User: What surface of the bacterial ribosome-associated translation inhibitor RaiA does this nanobody cover?

RaiA: MRITARNFELTETLREYISKRLGHLNRYSDHIIDSEIILIEERGQYKGEMIVKVKGRTIKAETKDNDVLKVVDELKDIVIRELKKYEEKLKDHRR

Starting nanobody: EVQLVESGGGLVQAGGSLRLSCVASGIDLDDNALAWYRQPPGNERDWVATILDDLILFADSVKGRFTVSRDNAKNTLYLQMNSLEPEDTATYYCWDYDEKIWGQGTLVTVSS

Model: At the outset it covers two helical stretches of the target, one bearing T13, Y17 and R21, the other L69, K70, D73 and D77, along with the loop residue D67. The binder's CDR2 lies against the first, while CDR3 and several framework residues mostly meet the second. Numbering is sequential along each chain, with no antibody scheme. All structures and binding outcomes here are computed predictions, not measurements.

User: Does L55K in CDR2 favour binding or disfavour it?

Model: Neither, the predictions suggest. The leucine packs against target E16, Y17 and K20, whereas the lysine rests on T13 in a shifted pose. Binder W47 trades target L69 for N66, and binder D53 ends up near the like-charged target E16. Gains and losses may simply cancel, and the starting design remains the current lead.

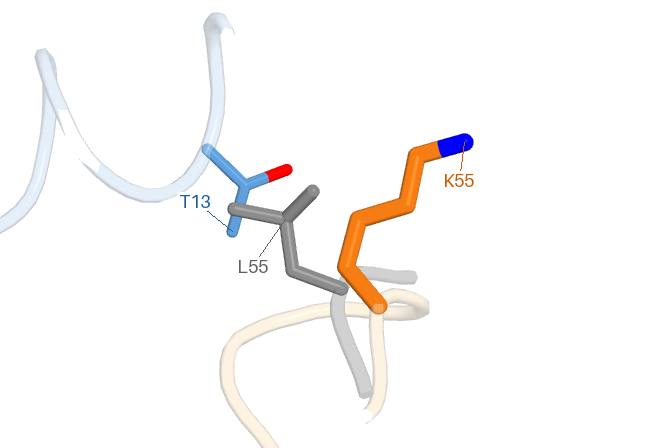
L55K near target T13, with the old binder overlaid on the new pose; in close-ups the old side chain is gray, the new one orange and target residues blue. Each close-up shows one of several predicted models, with close polar atoms joined by dashes; a bond that most other predictions lack is treated as absent in the text.

User: Does Y97L in CDR3 make this a weaker binder?

Model: Yes, it is predicted to be weaker. The tyrosine lies across target L69, K70 and D73, but the leucine packs only on R21. Binder Y37, T50 and W95 also lose packing, against target D67, Y17 and K70 respectively. A shorter, nonpolar side chain seems a poor substitute here, so tyrosine stays.

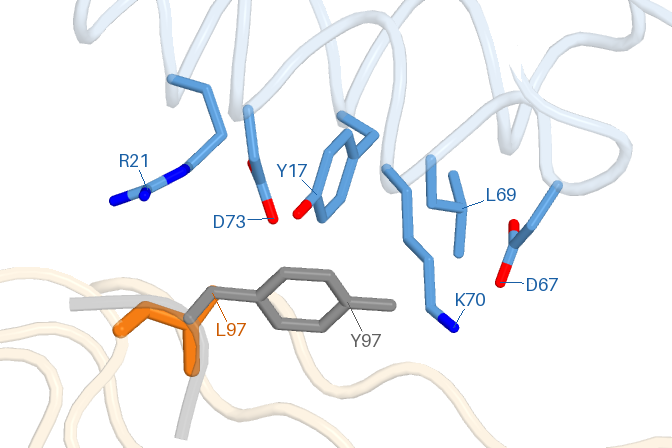
Y97L with target Y17, R21, D67, L69, K70 and D73.

User: Characterise the binding outcome of L57Y in CDR2.

Model: Improved binding is predicted. The leucine touches target T13 and Y17, while the tyrosine packs on V68 as the pose shifts. Binder L52 gains target T13 and L69, and binder W47 moves from L69 to N66, though binder Y37 and T50 give up some packing. The larger ring plausibly reaches a hydrophobic spot that leucine misses. This mutant becomes the current lead.

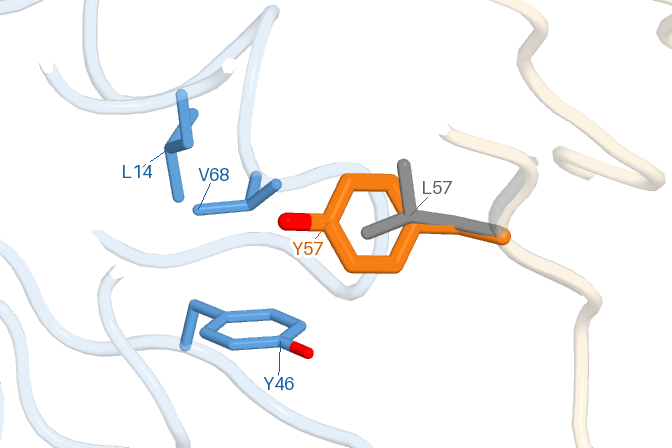
L57Y with target L14, Y46 and V68, the old binder overlaid on the new pose.

User: Is binding better after L52G, also in CDR2, or not?

Model: Not better; it is predicted to be far worse. In the current lead, L52 packs against target T13, Y17 and L69, bridging the two helical stretches. Glycine only grazes Y17, and binder D54 loses its hydrogen bond to target T13. Removing the side chain probably leaves a hollow in the middle of the interface, which a new salt bridge from binder K100 to target D77 does not offset. Leucine is kept.

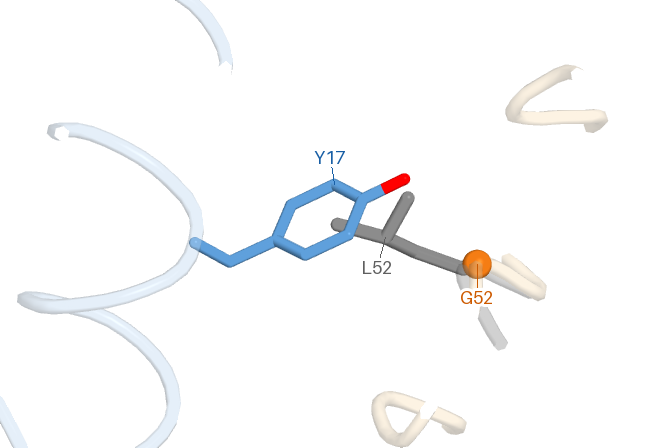
L52G beside target Y17, the old binder overlaid on the new pose.

User: What is the expected outcome of T50Y in CDR2, relative to the current lead?

Model: Binding is likely to be greatly impaired. The threonine sits against target L69, and the tyrosine touches both V68 and L69. But the pose moves, parting binder L52 from target L69 and binder Y57 from target V68, although the K100 salt bridge appears again. The bulky ring seems to displace its own neighbours, so threonine stays.

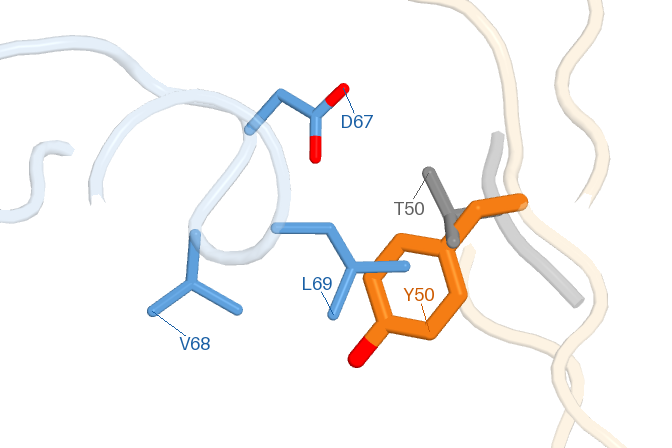
T50Y with target D67, V68 and L69.

User: Does Y97F favour binding or disfavour it?

Model: It strongly disfavours it, by prediction. In the current lead's pose, Y97 hydrogen-bonds to target D67, packs on D67 and L69, and makes a backbone hydrogen bond with R21. Phenylalanine loses those hydrogen bonds and lies against L69, K70 and D73 instead. Binder L52 also lets go of target L69, while K100 again pairs with target D77. Since the only chemical difference is a hydroxyl, that group probably holds the ring in place. The mutant is dropped.

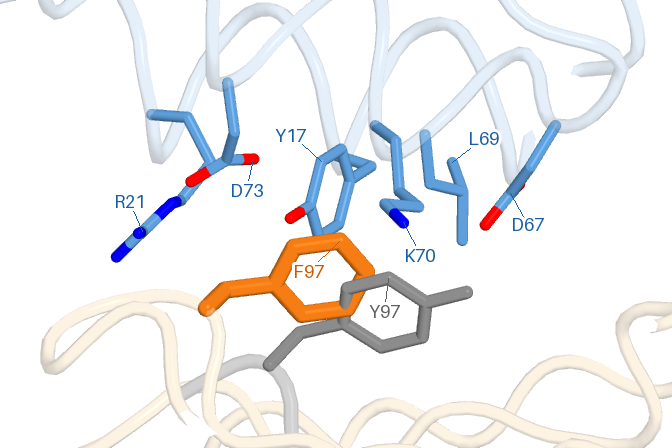
Y97F with target Y17, R21, D67, L69, K70 and D73.

User: Would D53S in CDR2 weaken binding?

Model: It is predicted to be no weaker, just equivalent. Aspartate and serine both only brush target T13, so there is little contact to gain or lose. The current lead keeps its aspartate.

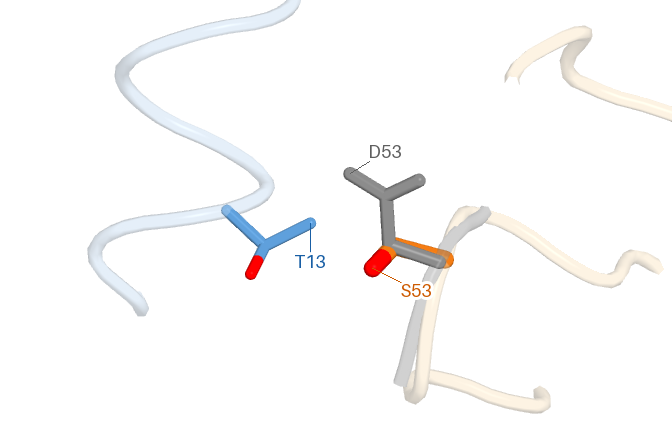
D53S near target T13.

User: How would you characterise binding with Y97R?

Model: It is severely impaired in the predictions. Arginine forms salt bridges with target D67 and D73 and packs along L69, K70 and D73, but gives up the tyrosine's backbone hydrogen bond with R21. Target D67 also changes partners, hydrogen-bonding to binder W47 and T50 instead of Y37. Matching the target's charge is evidently not enough. Taken with leucine and phenylalanine, this suggests the site needs both ring and hydroxyl, and tyrosine is retained.

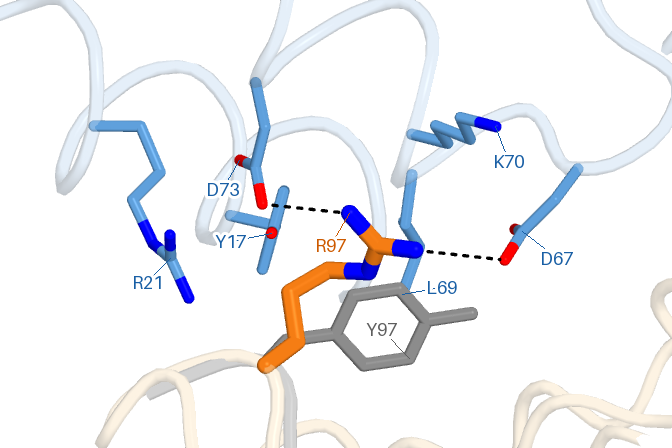
Y97R with target Y17, R21, D67, L69, K70 and D73.

User: Is binding better after L55T, or not?

Model: Better, yes, as modelled. In the current lead, L55 merely packs on target T13, whereas threonine hydrogen-bonds to it. Binder D54 loses its own hydrogen bond to that residue, and binder L52 gains packing on target L14. A short polar side chain may suit this spot better than leucine or the earlier lysine, which only lean on it. The mutant, carrying L57Y and L55T, becomes the current lead.

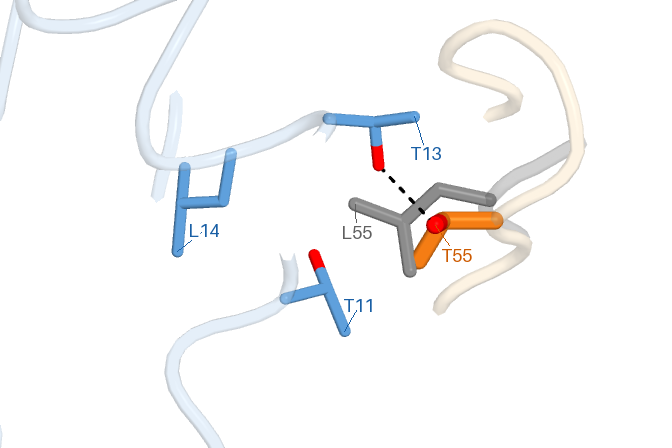
L55T with target T11, T13 and L14.

User: What should I expect from N32D in CDR1?

Model: Binding is likely comparable to that of the current lead. Neither asparagine nor aspartate makes a lasting contact with the target, so the added charge has no evident partner. The mutation is not adopted.

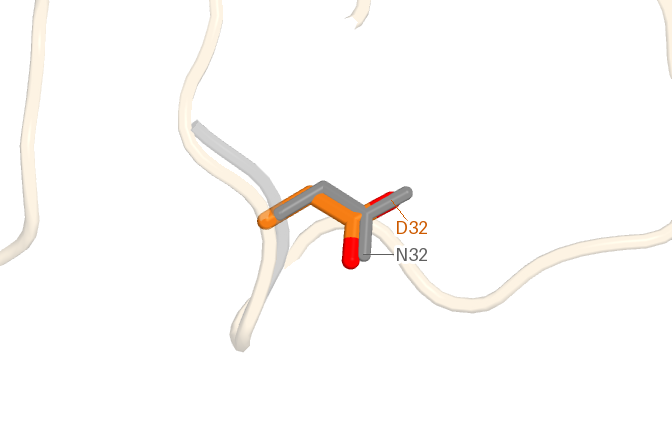
N32D, with no target residue near enough to draw.

User: Does D31N, next door, favour binding or disfavour it?

Model: Neither, it seems from the predictions. This removes a negative charge, but the position has no consistent contact with the target before or after. Aspartate stays.

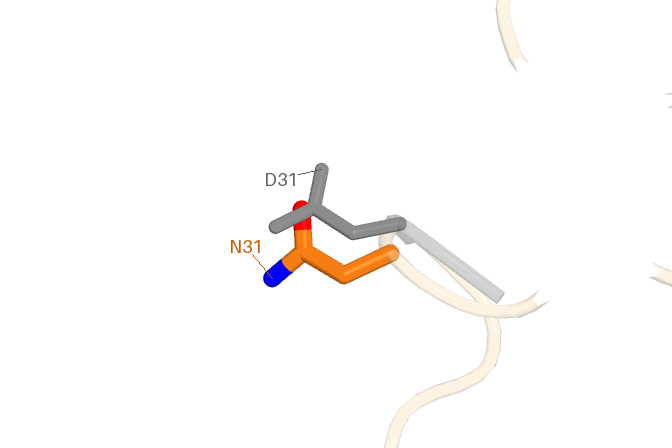
D31N, with no target residue close enough to show.

User: I wonder whether Y57W makes the binder weaker.

Model: Its predicted binding is about equivalent. The tyrosine packs on target V68, while tryptophan makes only glancing contact with T13, L14 and V68. Binder L52 loses its packing on target L14, and binder D53 on target T13. Either aromatic seems acceptable, but the extra bulk brings no benefit, so tyrosine remains.

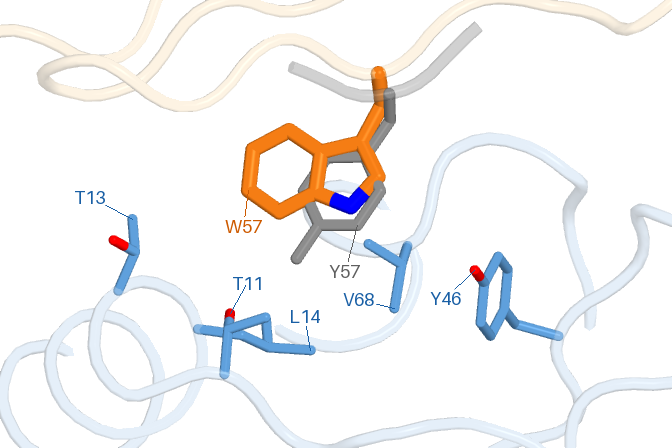
Y57W with target T11, T13, L14, Y46 and V68.

User: Characterise the outcome of D98L in CDR3.

Model: Predicted binding is essentially unchanged. The aspartate's salt bridge with target R21 gives way to leucine packing on the same residue, and binder K100 comes near that like-charged arginine. Arginine offers a nonpolar stem as well as a charged tip, which may be why either partner serves. The current lead keeps D98.

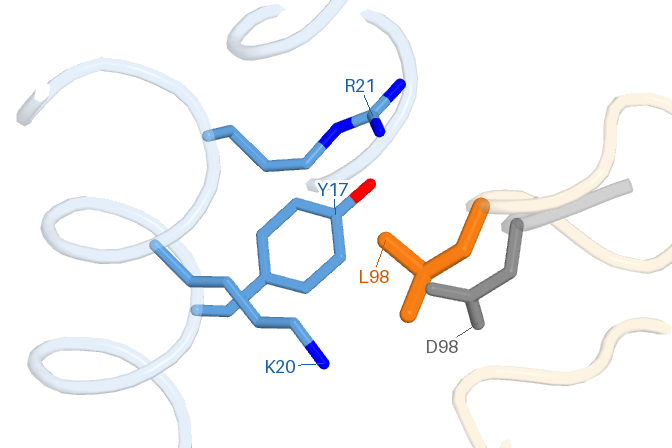
D98L with target Y17, K20 and R21.

User: Is binding better after D53G, or not?

Model: Yes, it is predicted to be better. In the current lead, D53 packs on target T13 but sits close to the like-charged E16. Glycine hardly touches T13 and removes that repulsion. Serine also removed the charge, without benefit, but in an earlier lead where the aspartate showed no such approach to E16. Charge relief may therefore matter only now, or glycine's backbone freedom may help the loop; the contacts cannot separate these ideas. D53G joins the current lead.

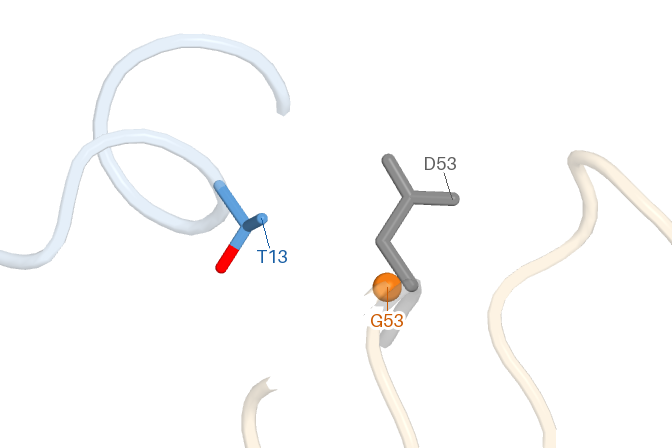
D53G near target T13.

User: What is expected of D30S in CDR1, relative to the current lead?

Model: Probably comparable binding. Neither the aspartate nor the smaller, uncharged serine engages the target in any sustained way, and the mutation is left out.

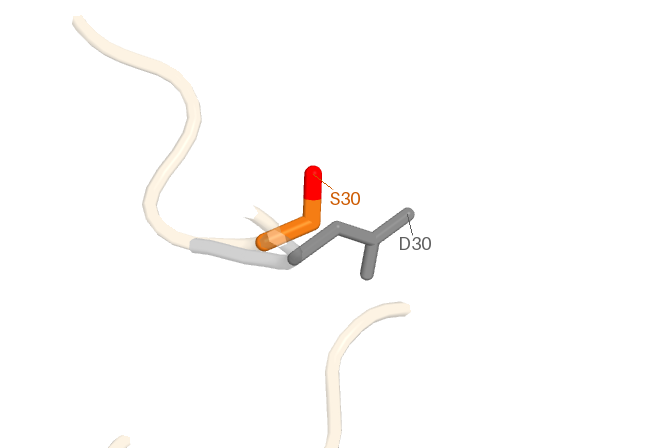
D30S, with no target residue near enough to draw.

User: Does L29I in CDR1 favour binding or disfavour it?

Model: Neither, according to the predictions. It moves the branch point of a hydrophobic side chain that has no regular contact with the target in either form. Leucine stays.

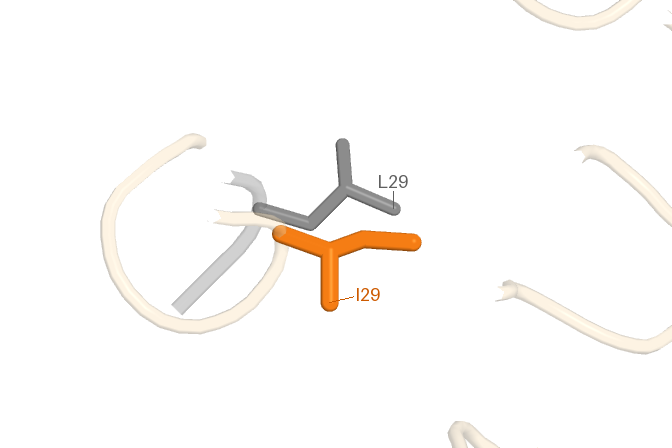
L29I, with no target residue close enough to show.

User: Does K100H in CDR3 make for a weaker binder?

Model: No, it is modelled as roughly equivalent. By now the lysine only skims target D77, and histidine makes no persistent contact, so little is lost. The current lead keeps its lysine.

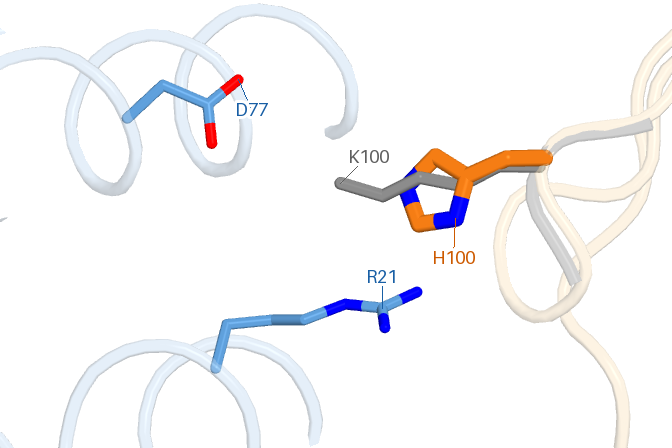
K100H with target R21 and D77.

User: Which design comes out best overall?

Model: The one carrying D53G, L55T and L57Y, all in CDR2. It is predicted to bind far better than the starting nanobody, and its interface is modelled with confidence.

Final nanobody: EVQLVESGGGLVQAGGSLRLSCVASGIDLDDNALAWYRQPPGNERDWVATILGDTIYFADSVKGRFTVSRDNAKNTLYLQMNSLEPEDTATYYCWDYDEKIWGQGTLVTVSS

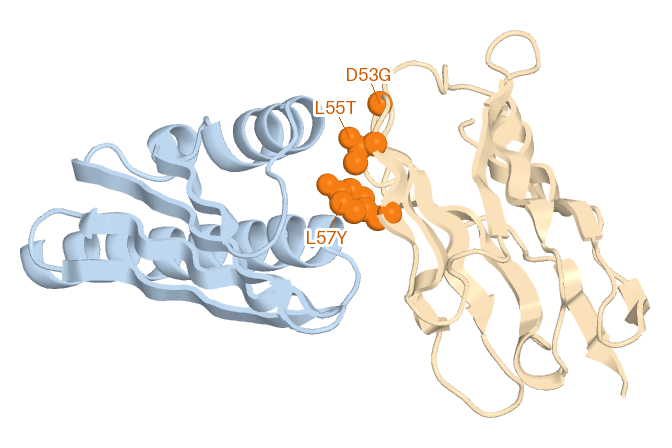
The whole final complex, with the target pale blue, the binder pale orange and side chains that differ from the start as orange spheres.

User: So what does this target want from a binder?

Model: The predictions favour hydrophobic packing across the two helical stretches, flanked by hydrogen bonds. Binder positions 52 and 97 appear to carry the interface. At 52, leucine spans target T13, L14, Y17 and L69. At 97, tyrosine packs on target Y17, D67 and L69, hydrogen-bonds to D67 and makes a backbone hydrogen bond with R21. The framework supports it, with binder Y37 and W47 also meeting target D67.

Around that core, the predictions favour an aromatic at 57 facing target V68, a compact residue such as threonine at 50 against target L69, threonine at 55 to hydrogen-bond with target T11 and T13, and glycine at 53. Position 98 accepts aspartate or leucine against target R21, and the mutations at 29 to 32 and 100 make little difference.

They disfavour stripping the side chain from 52, crowding 50 with a ring, and replacing the tyrosine at 97, even with phenylalanine. An acidic residue near target E16 is probably best avoided too, and added salt bridges to target D73 or D77 do not appear to make up for disturbing the core.